Researcher: The target is a PIN-like domain-containing protein from Gammaproteobacteria.
Target sequence: MKWAFIDYENIGCLSKVDLSAYSKVVLFLGAKQPKIDLGEKKYDTPINLVLVQLKATQSNNLDFHLSYYLGKYDSEAPSGVSFDIISNDNGFSPLIAHVKVNGRSCKQVKVASAVTVNVVVAYKLSAL
Starting minibinder, the first running best: MKIIRLSPERRRRILRREGNRLILDVDAIREFARREGLGLEFGSERYIIQFTENGLPIISEEVPEQ

A model of the two together, with the target as the first chain:
Amino acid sequence: MKWAFIDYENIGCLSKVDLSAYSKVVLFLGAKQPKIDLGEKKYDTPINLVLVQLKATQSNNLDFHLSYYLGKYDSEAPSGVSFDIISNDNGFSPLIAHVKVNGRSCKQVKVASAVTVNVVVAYKLSAL
Amino acid sequence: MKIIRLSPERRRRILRREGNRLILDVDAIREFARREGLGLEFGSERYIIQFTENGLPIISEEVPEQ
């Protein structure tokens, strides 16, 4: 059983994330993100989606809130639950290491979709 | 926790298809919450959204269990 903590500011869409793989999904939105792109997958099973929309636009504000809620949910989650942090931001590595030392299975899951946009732009520049 | 079920028409405003992509409209969630008197305000506060077996979103304010 897995719970997901999603850094939506970082990944920008959920097309590469199978929400049905998680019994709980905690989605962190920046203050100015009016839409959540779920991709092409239509979910026909219940998805437990906790939406945390941040008020402030300050740098790193999402990282601080994600860290806070990760600790809060660690105290609430059954011992058999593992945590996935879904973000391409390497800044979470020390947090993940700390959570693991405290006895919670935790890992980062990276998403390729943010990189593919940059690759397409770079290819077009080189070909044109 | 109060569960509010959406009509198919209201659900289509919140959970929309744009091309081949499925979009959850946060502004529509905020407007619906305001109309229903849920007391949800954006900022550092959280929203709990659950999809039912028919894909219906359930919108509630996270309230500490007593």
All structures and outcomes discussed here are computed predictions; none of them comes from an assay.

Researcher: Trial 1 is T52S, on the binder's strand 4. What does trimming that side chain do?

Modeller: Predicted binding is essentially unchanged, so the starting design remains the running best. T52 only grazes the target's T45, and S52 touches Y43 and D44 just as lightly. Both side chains are small and polar, so there is probably little here to gain or lose.

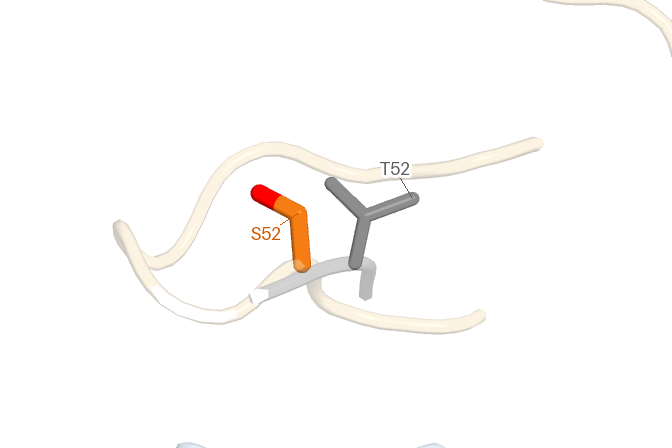
T52S, with the old side chain in gray and the new one in orange, the old binder being laid onto the new pose; no target residue, which would be blue, is close enough to be drawn. Only one of the repeated predictions is pictured each time, with dashes for its possible hydrogen bonds; only those that persist from model to model count as bonds in the text.

Researcher: Trial 2 is L38A, in a binder loop. Does losing a large hydrophobic side chain matter there?

Modeller: The prediction barely moves, and the running best stays. Neither L38 nor A38 has a lasting contact with the target. The likely reason is simply that this side chain is not part of the interface.

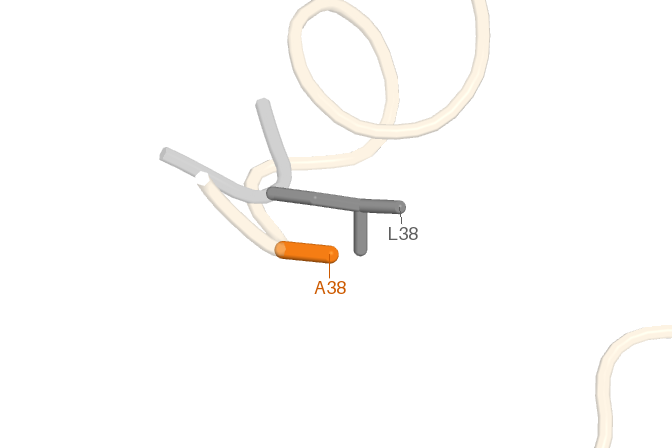
L38A in close-up, with no target residue near enough to be drawn.

Researcher: Trial 3 joins two strand mutations, L24F + I49L: L24 is on strand 3, I49 on strand 4. How does the pair fare?

Modeller: It is predicted to bind worse, so it is dropped. In the running best, L24 lies against the target's I36 and L38, and its backbone hydrogen-bonds with that of I36. I49 pairs with L49 of the target in the same backbone-to-backbone way and covers L49 and L51. The double mutant gives no pose reliable enough to read new contacts from. Phenylalanine's bulk may not suit the place leucine fills, but the two changes can't be separated.

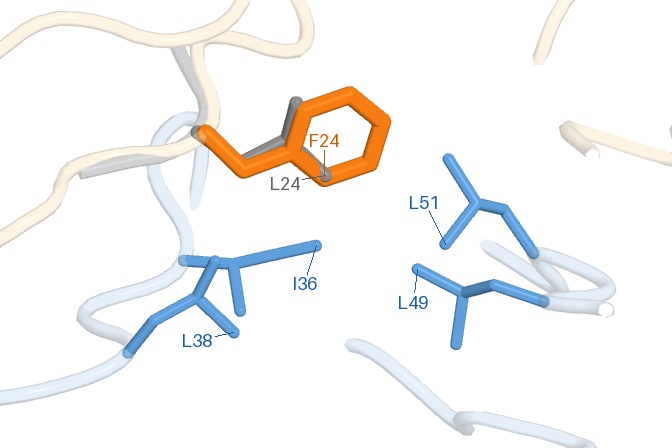
L24F in close-up, with target residues I36, L38, L49 and L51.

Researcher: Trial 4 is E18S + E62R. E18 is on strand 2 and E62 is in a loop near the end of the chain. Both lose a negative charge. What follows?

Modeller: Overall, no real change in predicted binding; the running best stands. E18 forms a salt bridge with the target's K35, and uncharged S18 cannot. E62 had only light contact with V50 and Y73, while R62 forms a salt bridge with the target's E76 but also sits near K72, another positive charge. Elsewhere, E45 picks up a salt bridge with K72, while Y47 loses its backbone bond with L51. Gains and losses may roughly cancel.

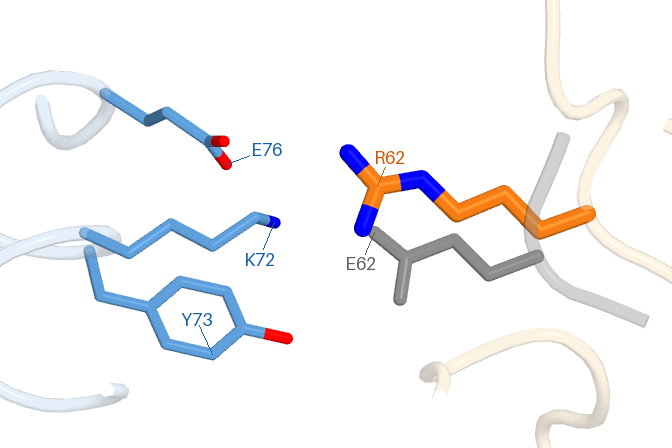
E62R beside target residues K72, Y73 and E76, with the old binder laid onto the new pose.

Researcher: Trial 5 is L15W + R17Q + E62G. The first two sit on strand 2, the third in that late loop. Is a tryptophan useful here?

Modeller: Not in this combination: the modelled interface deteriorates, and the running best is kept. All three original residues touch the target only lightly: L15 at L38, R17 at K42, E62 at V50 and Y73. The variant's pose is too uncertain to show what replaces them. The contacts don't explain the drop, and no single mutation can be blamed.

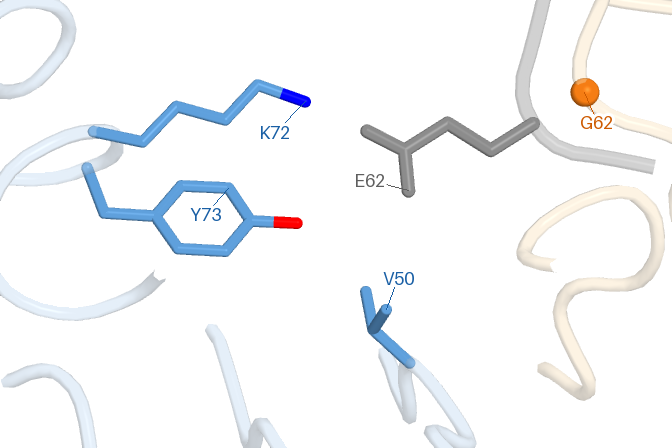
E62G near target residues V50, K72 and Y73, with the variant laid onto the earlier design's pose.

Researcher: Trial 6 is R16K on strand 2, one positive side chain for another. Any effect?

Modeller: None worth counting; the running best carries on. R16 sits near the target's K35, where two positive charges should repel. K16 has no steady contact, but N20 loses its hydrogen bond to E40. Since the charge is the same in both, a small effect is unsurprising.

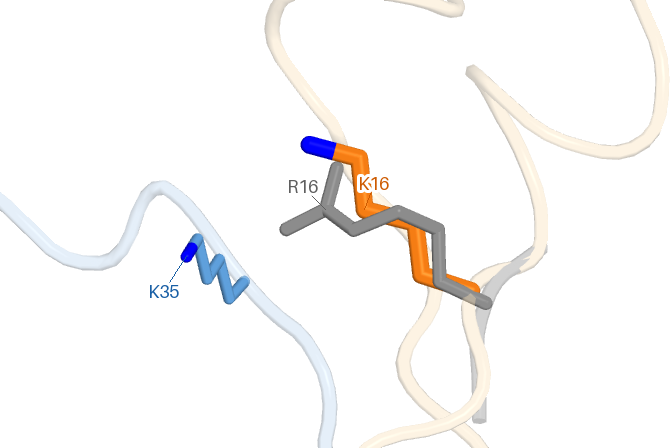
R16K in close-up, with target residue K35.

Researcher: Trial 7 is L24A + R46H, so strand 3 loses bulk and strand 4 swaps arginine for histidine. Which way does it go?

Modeller: Neither way: predicted binding holds level, and the running best is unchanged. A24 keeps the backbone bond with I36 and still touches it, but no longer reaches L38. R46 sat near K72, a like charge, and hydrogen-bonded to Y73. H46 instead rests on V52 and Y69 and hydrogen-bonds to Y69. The new histidine contacts may offset the smaller side chain at 24, though the pair doesn't prove it.

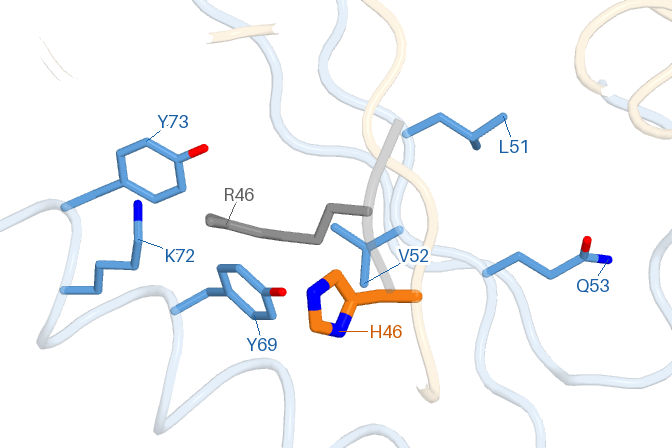
R46H among target residues L51, V52, Q53, Y69, K72 and Y73.

Researcher: Trial 8 is V26W + E45Q. V26 is on helix 2 and E45 on strand 4. Can position 26 take the largest side chain?

Modeller: Apparently not in this pairing, which is expected to be a weaker binder. The running best stays. V26 is already surrounded by the target's L29, P34, K35 and I36, and its backbone bonds with that of P34. E45 has no steady contact. The mutant's pose can't be trusted in detail, but tryptophan is far larger than valine and may crowd a spot that is already full. E45Q could also contribute.

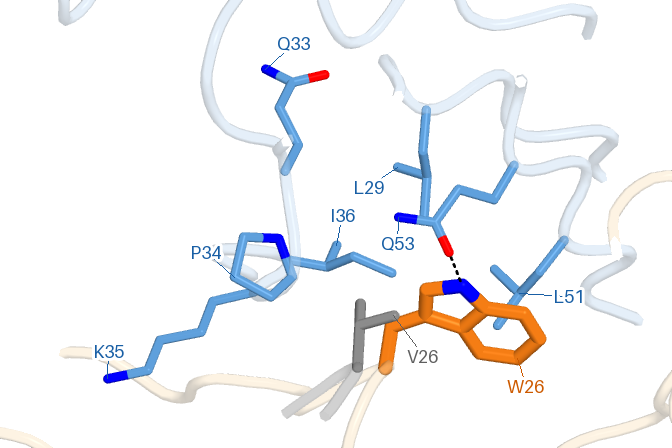
V26W in close-up, with target residues including L29, P34, K35, I36 and L51.

Researcher: Trial 9 is E18D + R21Y + I49M, touching strands 2, 3 and 4 at once. What happens?

Modeller: Binding is predicted to weaken sharply, and the running best remains. E18 pairs with K35. R21 forms a salt bridge with the target's D37, lies against D37 and G39, and hydrogen-bonds to S15. I49 has its backbone bond with L49 and covers L49 and L51. No dependable pose emerges for the mutant. Tyrosine has no positive charge to offer D37, a plausible part of the loss, but three contact residues change together.

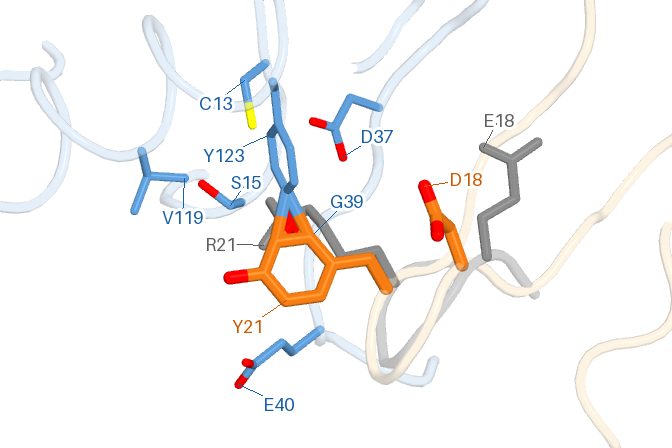
R21Y and E18D in close-up, with target residues including S15, D37, G39 and E40.

Researcher: Trial 10 is E41Y + F42E + E45D, in the loop leading into strand 4 and at the strand's start. Does rebuilding this stretch help?

Modeller: Yes, the trio is predicted to bind better and becomes the running best. E41 had no steady contact; at Y41 the backbone, not the ring, hydrogen-bonds to the target's K55. F42 loses its packing against Q53 when it becomes glutamate. D45 forms a salt bridge with K55 and a backbone bond with Q53, and neighboring S44 now rests on L54. R46 gives up its hydrogen bond to Y73. Opposite charges at D45 and K55 probably help, though the trio doesn't isolate that mutation.

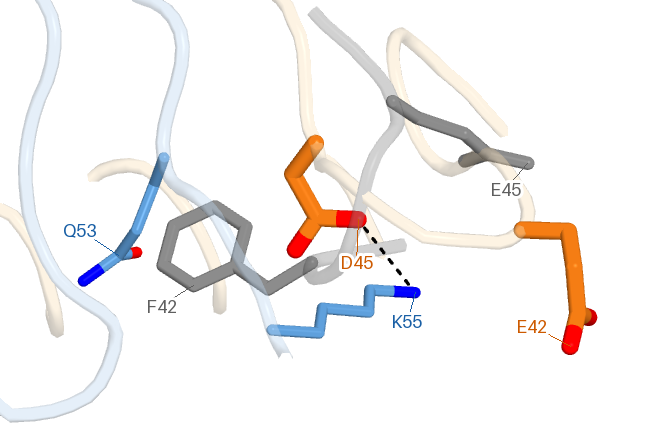
E45D and F42E in close-up, with target residues Q53 and K55.

Researcher: Trial 11, on that new design, is L15I + L24I + I48L, three swaps between leucine and isoleucine on strands 2, 3 and 4. Is shape alone enough to shift the result?

Modeller: Hardly; the prediction stays flat, and trial 10's design is still the running best. I24 keeps everything L24 had: the backbone bond with I36 and the packing on I36 and L38. I15 loses a faint touch on L38, L48 gains firmer contact with N48, and I49 loses its packing on L49. With size and hydrophobicity preserved, a level result is reasonable.

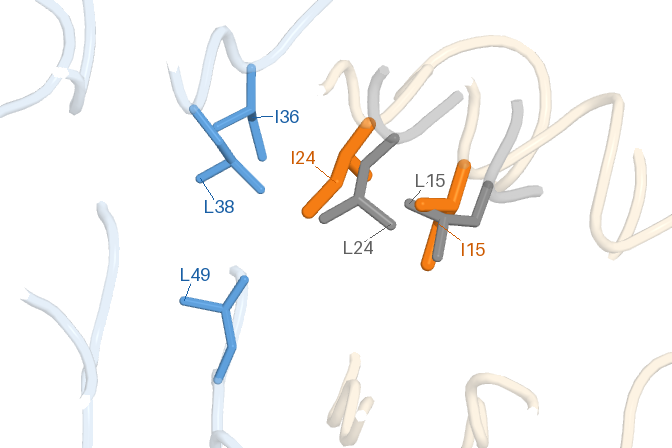
L24I and L15I in close-up, with target residues I36, L38 and L49.

Researcher: Trial 12 is P57V alone, on strand 5. What does removing this proline do?

Modeller: It is predicted to strengthen binding, and P57V joins the running best. Neither P57 nor V57 has a steady contact with the target. The gains are elsewhere: V26 reaches L51, D27 forms a backbone bond with P34, and Q50 hydrogen-bonds to N48. Valine generally suits a strand better than proline, so the benefit may come through the binder's own fold, but the contacts don't show how.

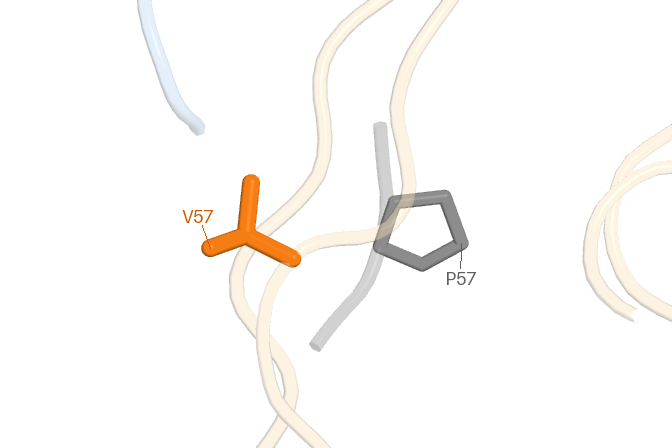
P57V, with the old binder laid onto the new pose and no target residue close enough to be drawn.

Researcher: Trial 13 is R30I + I49D. R30 is on helix 2, and I49 is the strand 4 residue seen earlier. Can 49 carry a charge?

Modeller: This pair is predicted to diminish binding, so the running best stays. I49 covers the target's L49 and L51; D49 keeps a backbone bond, now with N48, but not that packing. R30 loses its hydrogen bond to Q53, and I30 only brushes that residue. Contacts from V26 to L51, Y41 to K55 and S44 to L54 also vanish. A charged side chain is a poor match for two leucines, which may be part of the cause.

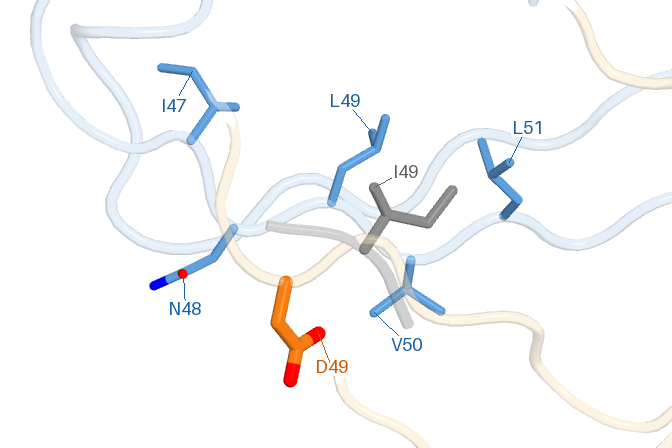
I49D in close-up, with target residues I47, N48, L49, V50 and L51.

Researcher: Trial 14 is I49P + F51Y + T52D, all on strand 4. How much change does this strand accept?

Modeller: Not this much: the modelled interface deteriorates, and the running best is retained. P49 still touches L49 but loses the backbone bond with it and the contact with L51. F51 packs on the target's L38, I47 and L49 and shares a backbone bond with I47; Y51 keeps only packing, on Y43 and I47. D52 loses T52's contact with T45 and P46, and D27 lets go of P34. Proline is a poor choice where a strand pairs through its backbone, though the three effects remain tangled.

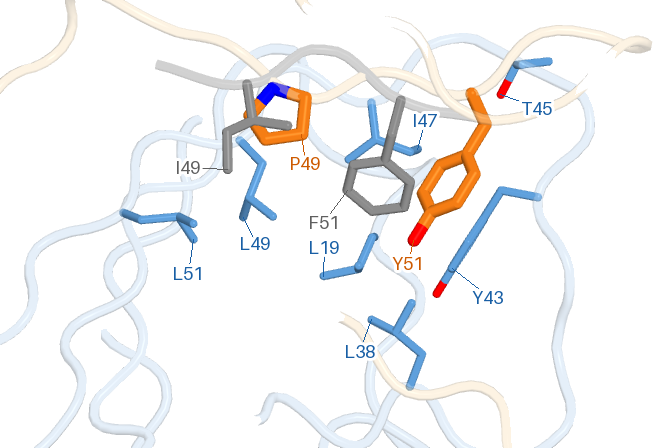
F51Y and I49P in close-up, with target residues including L38, Y43, I47, L49 and L51.

Researcher: Trial 15 is G43D + T52S: a loop glycine becomes acidic, and the serine from trial 1 returns. Does the pair matter?

Modeller: It does: the pair is predicted to boost binding and becomes the running best. D43 keeps G43's backbone bond with K55, and its negative charge may suit that lysine, though no salt bridge is modelled. S52 touches Y43, D44, T45 and P46 only lightly, where T52 packed on T45 and P46. N20 loses its hydrogen bond to E40, and R46 its packing on Y69. T52S alone changed nothing in the starting design, which points toward G43D, but the background has since changed.

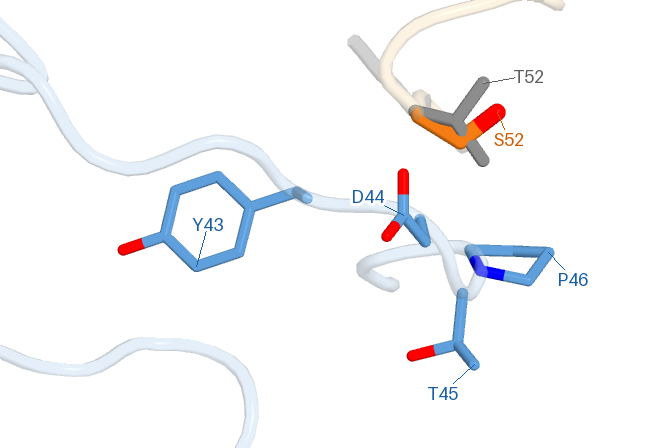
T52S in close-up, with target residues Y43, D44, T45 and P46.

Researcher: Trial 16 is N20V + I23A, in the loop before strand 3 and on the strand itself. Is the bulk at 23 needed?

Modeller: Seemingly not much, since predicted binding stays about where it was. The running best is unchanged. V20 still rests on the target's E40, as N20 did. I23 packs on K35 and D37, while A23 makes only light contact with K35 through L38. R21 also loses packing on D37, and V26 loses L51. These contacts may contribute little, but the result doesn't settle why.

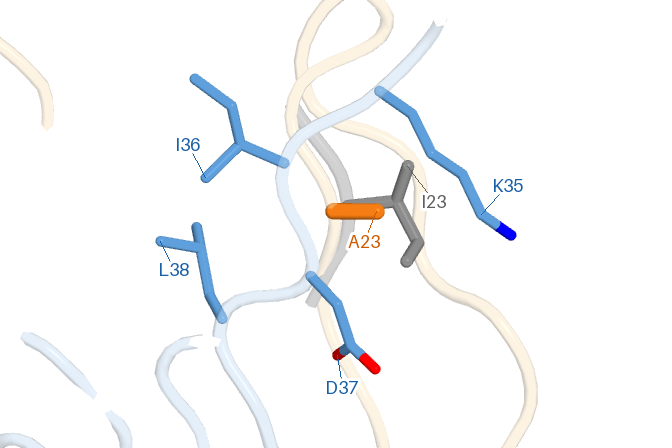
I23A in close-up, with target residues K35, I36, D37 and L38.

Researcher: Trial 17 is I23L + L24P + I49R, on strands 3 and 4. What does this do?

Modeller: It is expected to be a far weaker binder, and the running best holds. L24 has a backbone bond with I36 and packs on it; I49 does the same with L49 and also covers L51. I23 leans on K35 and D37. The mutant has no trustworthy pose. Proline within a pairing strand and a charge facing leucines are both likely liabilities, but their shares can't be divided.

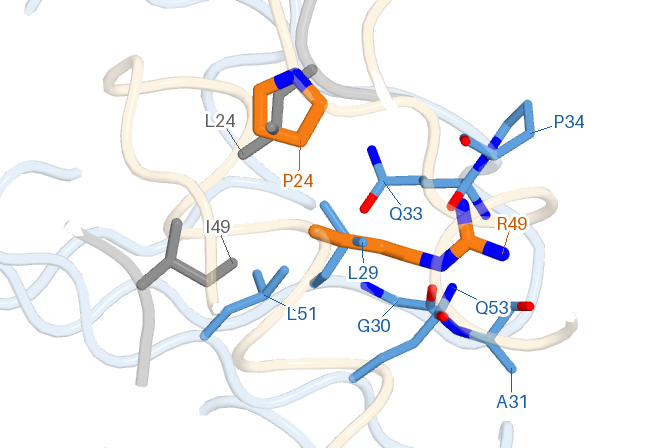
I49R and L24P, with the variant laid onto the earlier design's pose, near target residues including L29, P34, L51 and Q53.

Researcher: Trial 18 is I3R + E65Y, on strand 1 and in the loop at the far end of the chain. Do these positions count?

Modeller: In the prediction they do: the pair is expected to be a stronger binder and is the new running best. Yet none of the four side chains, old or new, has a steady contact with the target. Q50 even loses its packing on P46, and E53 its packing on K42. The contacts don't explain the gain, and nothing separates the two mutations.

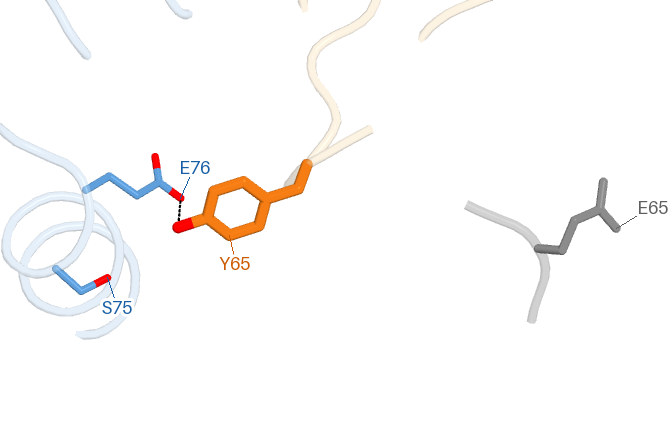
E65Y near target residues S75 and E76, with the old binder laid onto the new pose.

Researcher: Which design is best overall?

Modeller: Trial 18's, which is predicted to bind far better than the starting design. It carries I3R, E41Y, F42E, G43D, E45D, T52S, P57V and E65Y.
Final design: MKRIRLSPERRRRILRREGNRLILDVDAIREFARREGLGLYEDSDRYIIQFSENGLVIISEEVPYQ

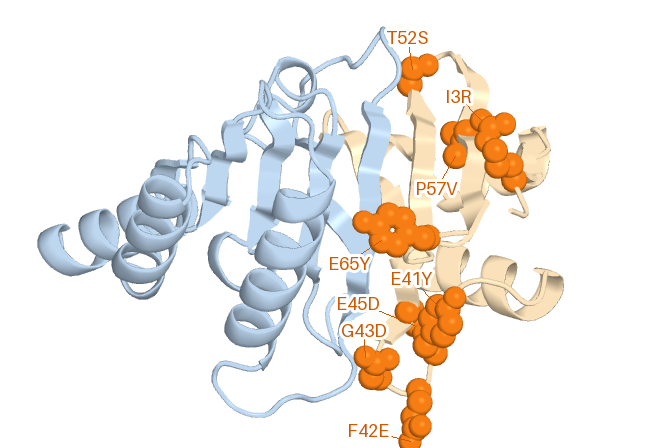
The whole final complex, with the target in pale blue, the binder in pale orange and the side chains that differ from the start as orange spheres.

Researcher: So what does this target want from a binder?

Modeller: The predictions favor two binder strands that pair with the target through their backbones. On strand 3, L22 and L24 line up with the target's I36 to G39. On strand 4, D45, Y47, I49 and F51 run along I47 to Q53.

Position 49 calls for a hydrophobic side chain, and isoleucine is the safest choice: leucine, methionine, aspartate, proline and arginine all appear in losing trials, though always with other mutations. At 24, alanine and isoleucine are tolerated in combinations, while phenylalanine and proline occur only in losing ones. Position 23 seems to accept alanine. At 26, valine fits among L29, P34, K35, I36 and L51; tryptophan is a doubtful replacement.

Charge matters at the edges. Keeping arginine at 21, facing D37, looks prudent, and acidic residues at 43 and 45 appear to suit K55. The salt bridge from E18 to K35 seems less essential, since E18S came without a predicted penalty in its pair.

What to avoid, then, is proline or charge in the middle of the pairing strands, and extra bulk where the fit is already close. Positions away from the contacts still deserve testing: P57V alone is predicted to help, and so is I3R + E65Y, for reasons the interface doesn't reveal.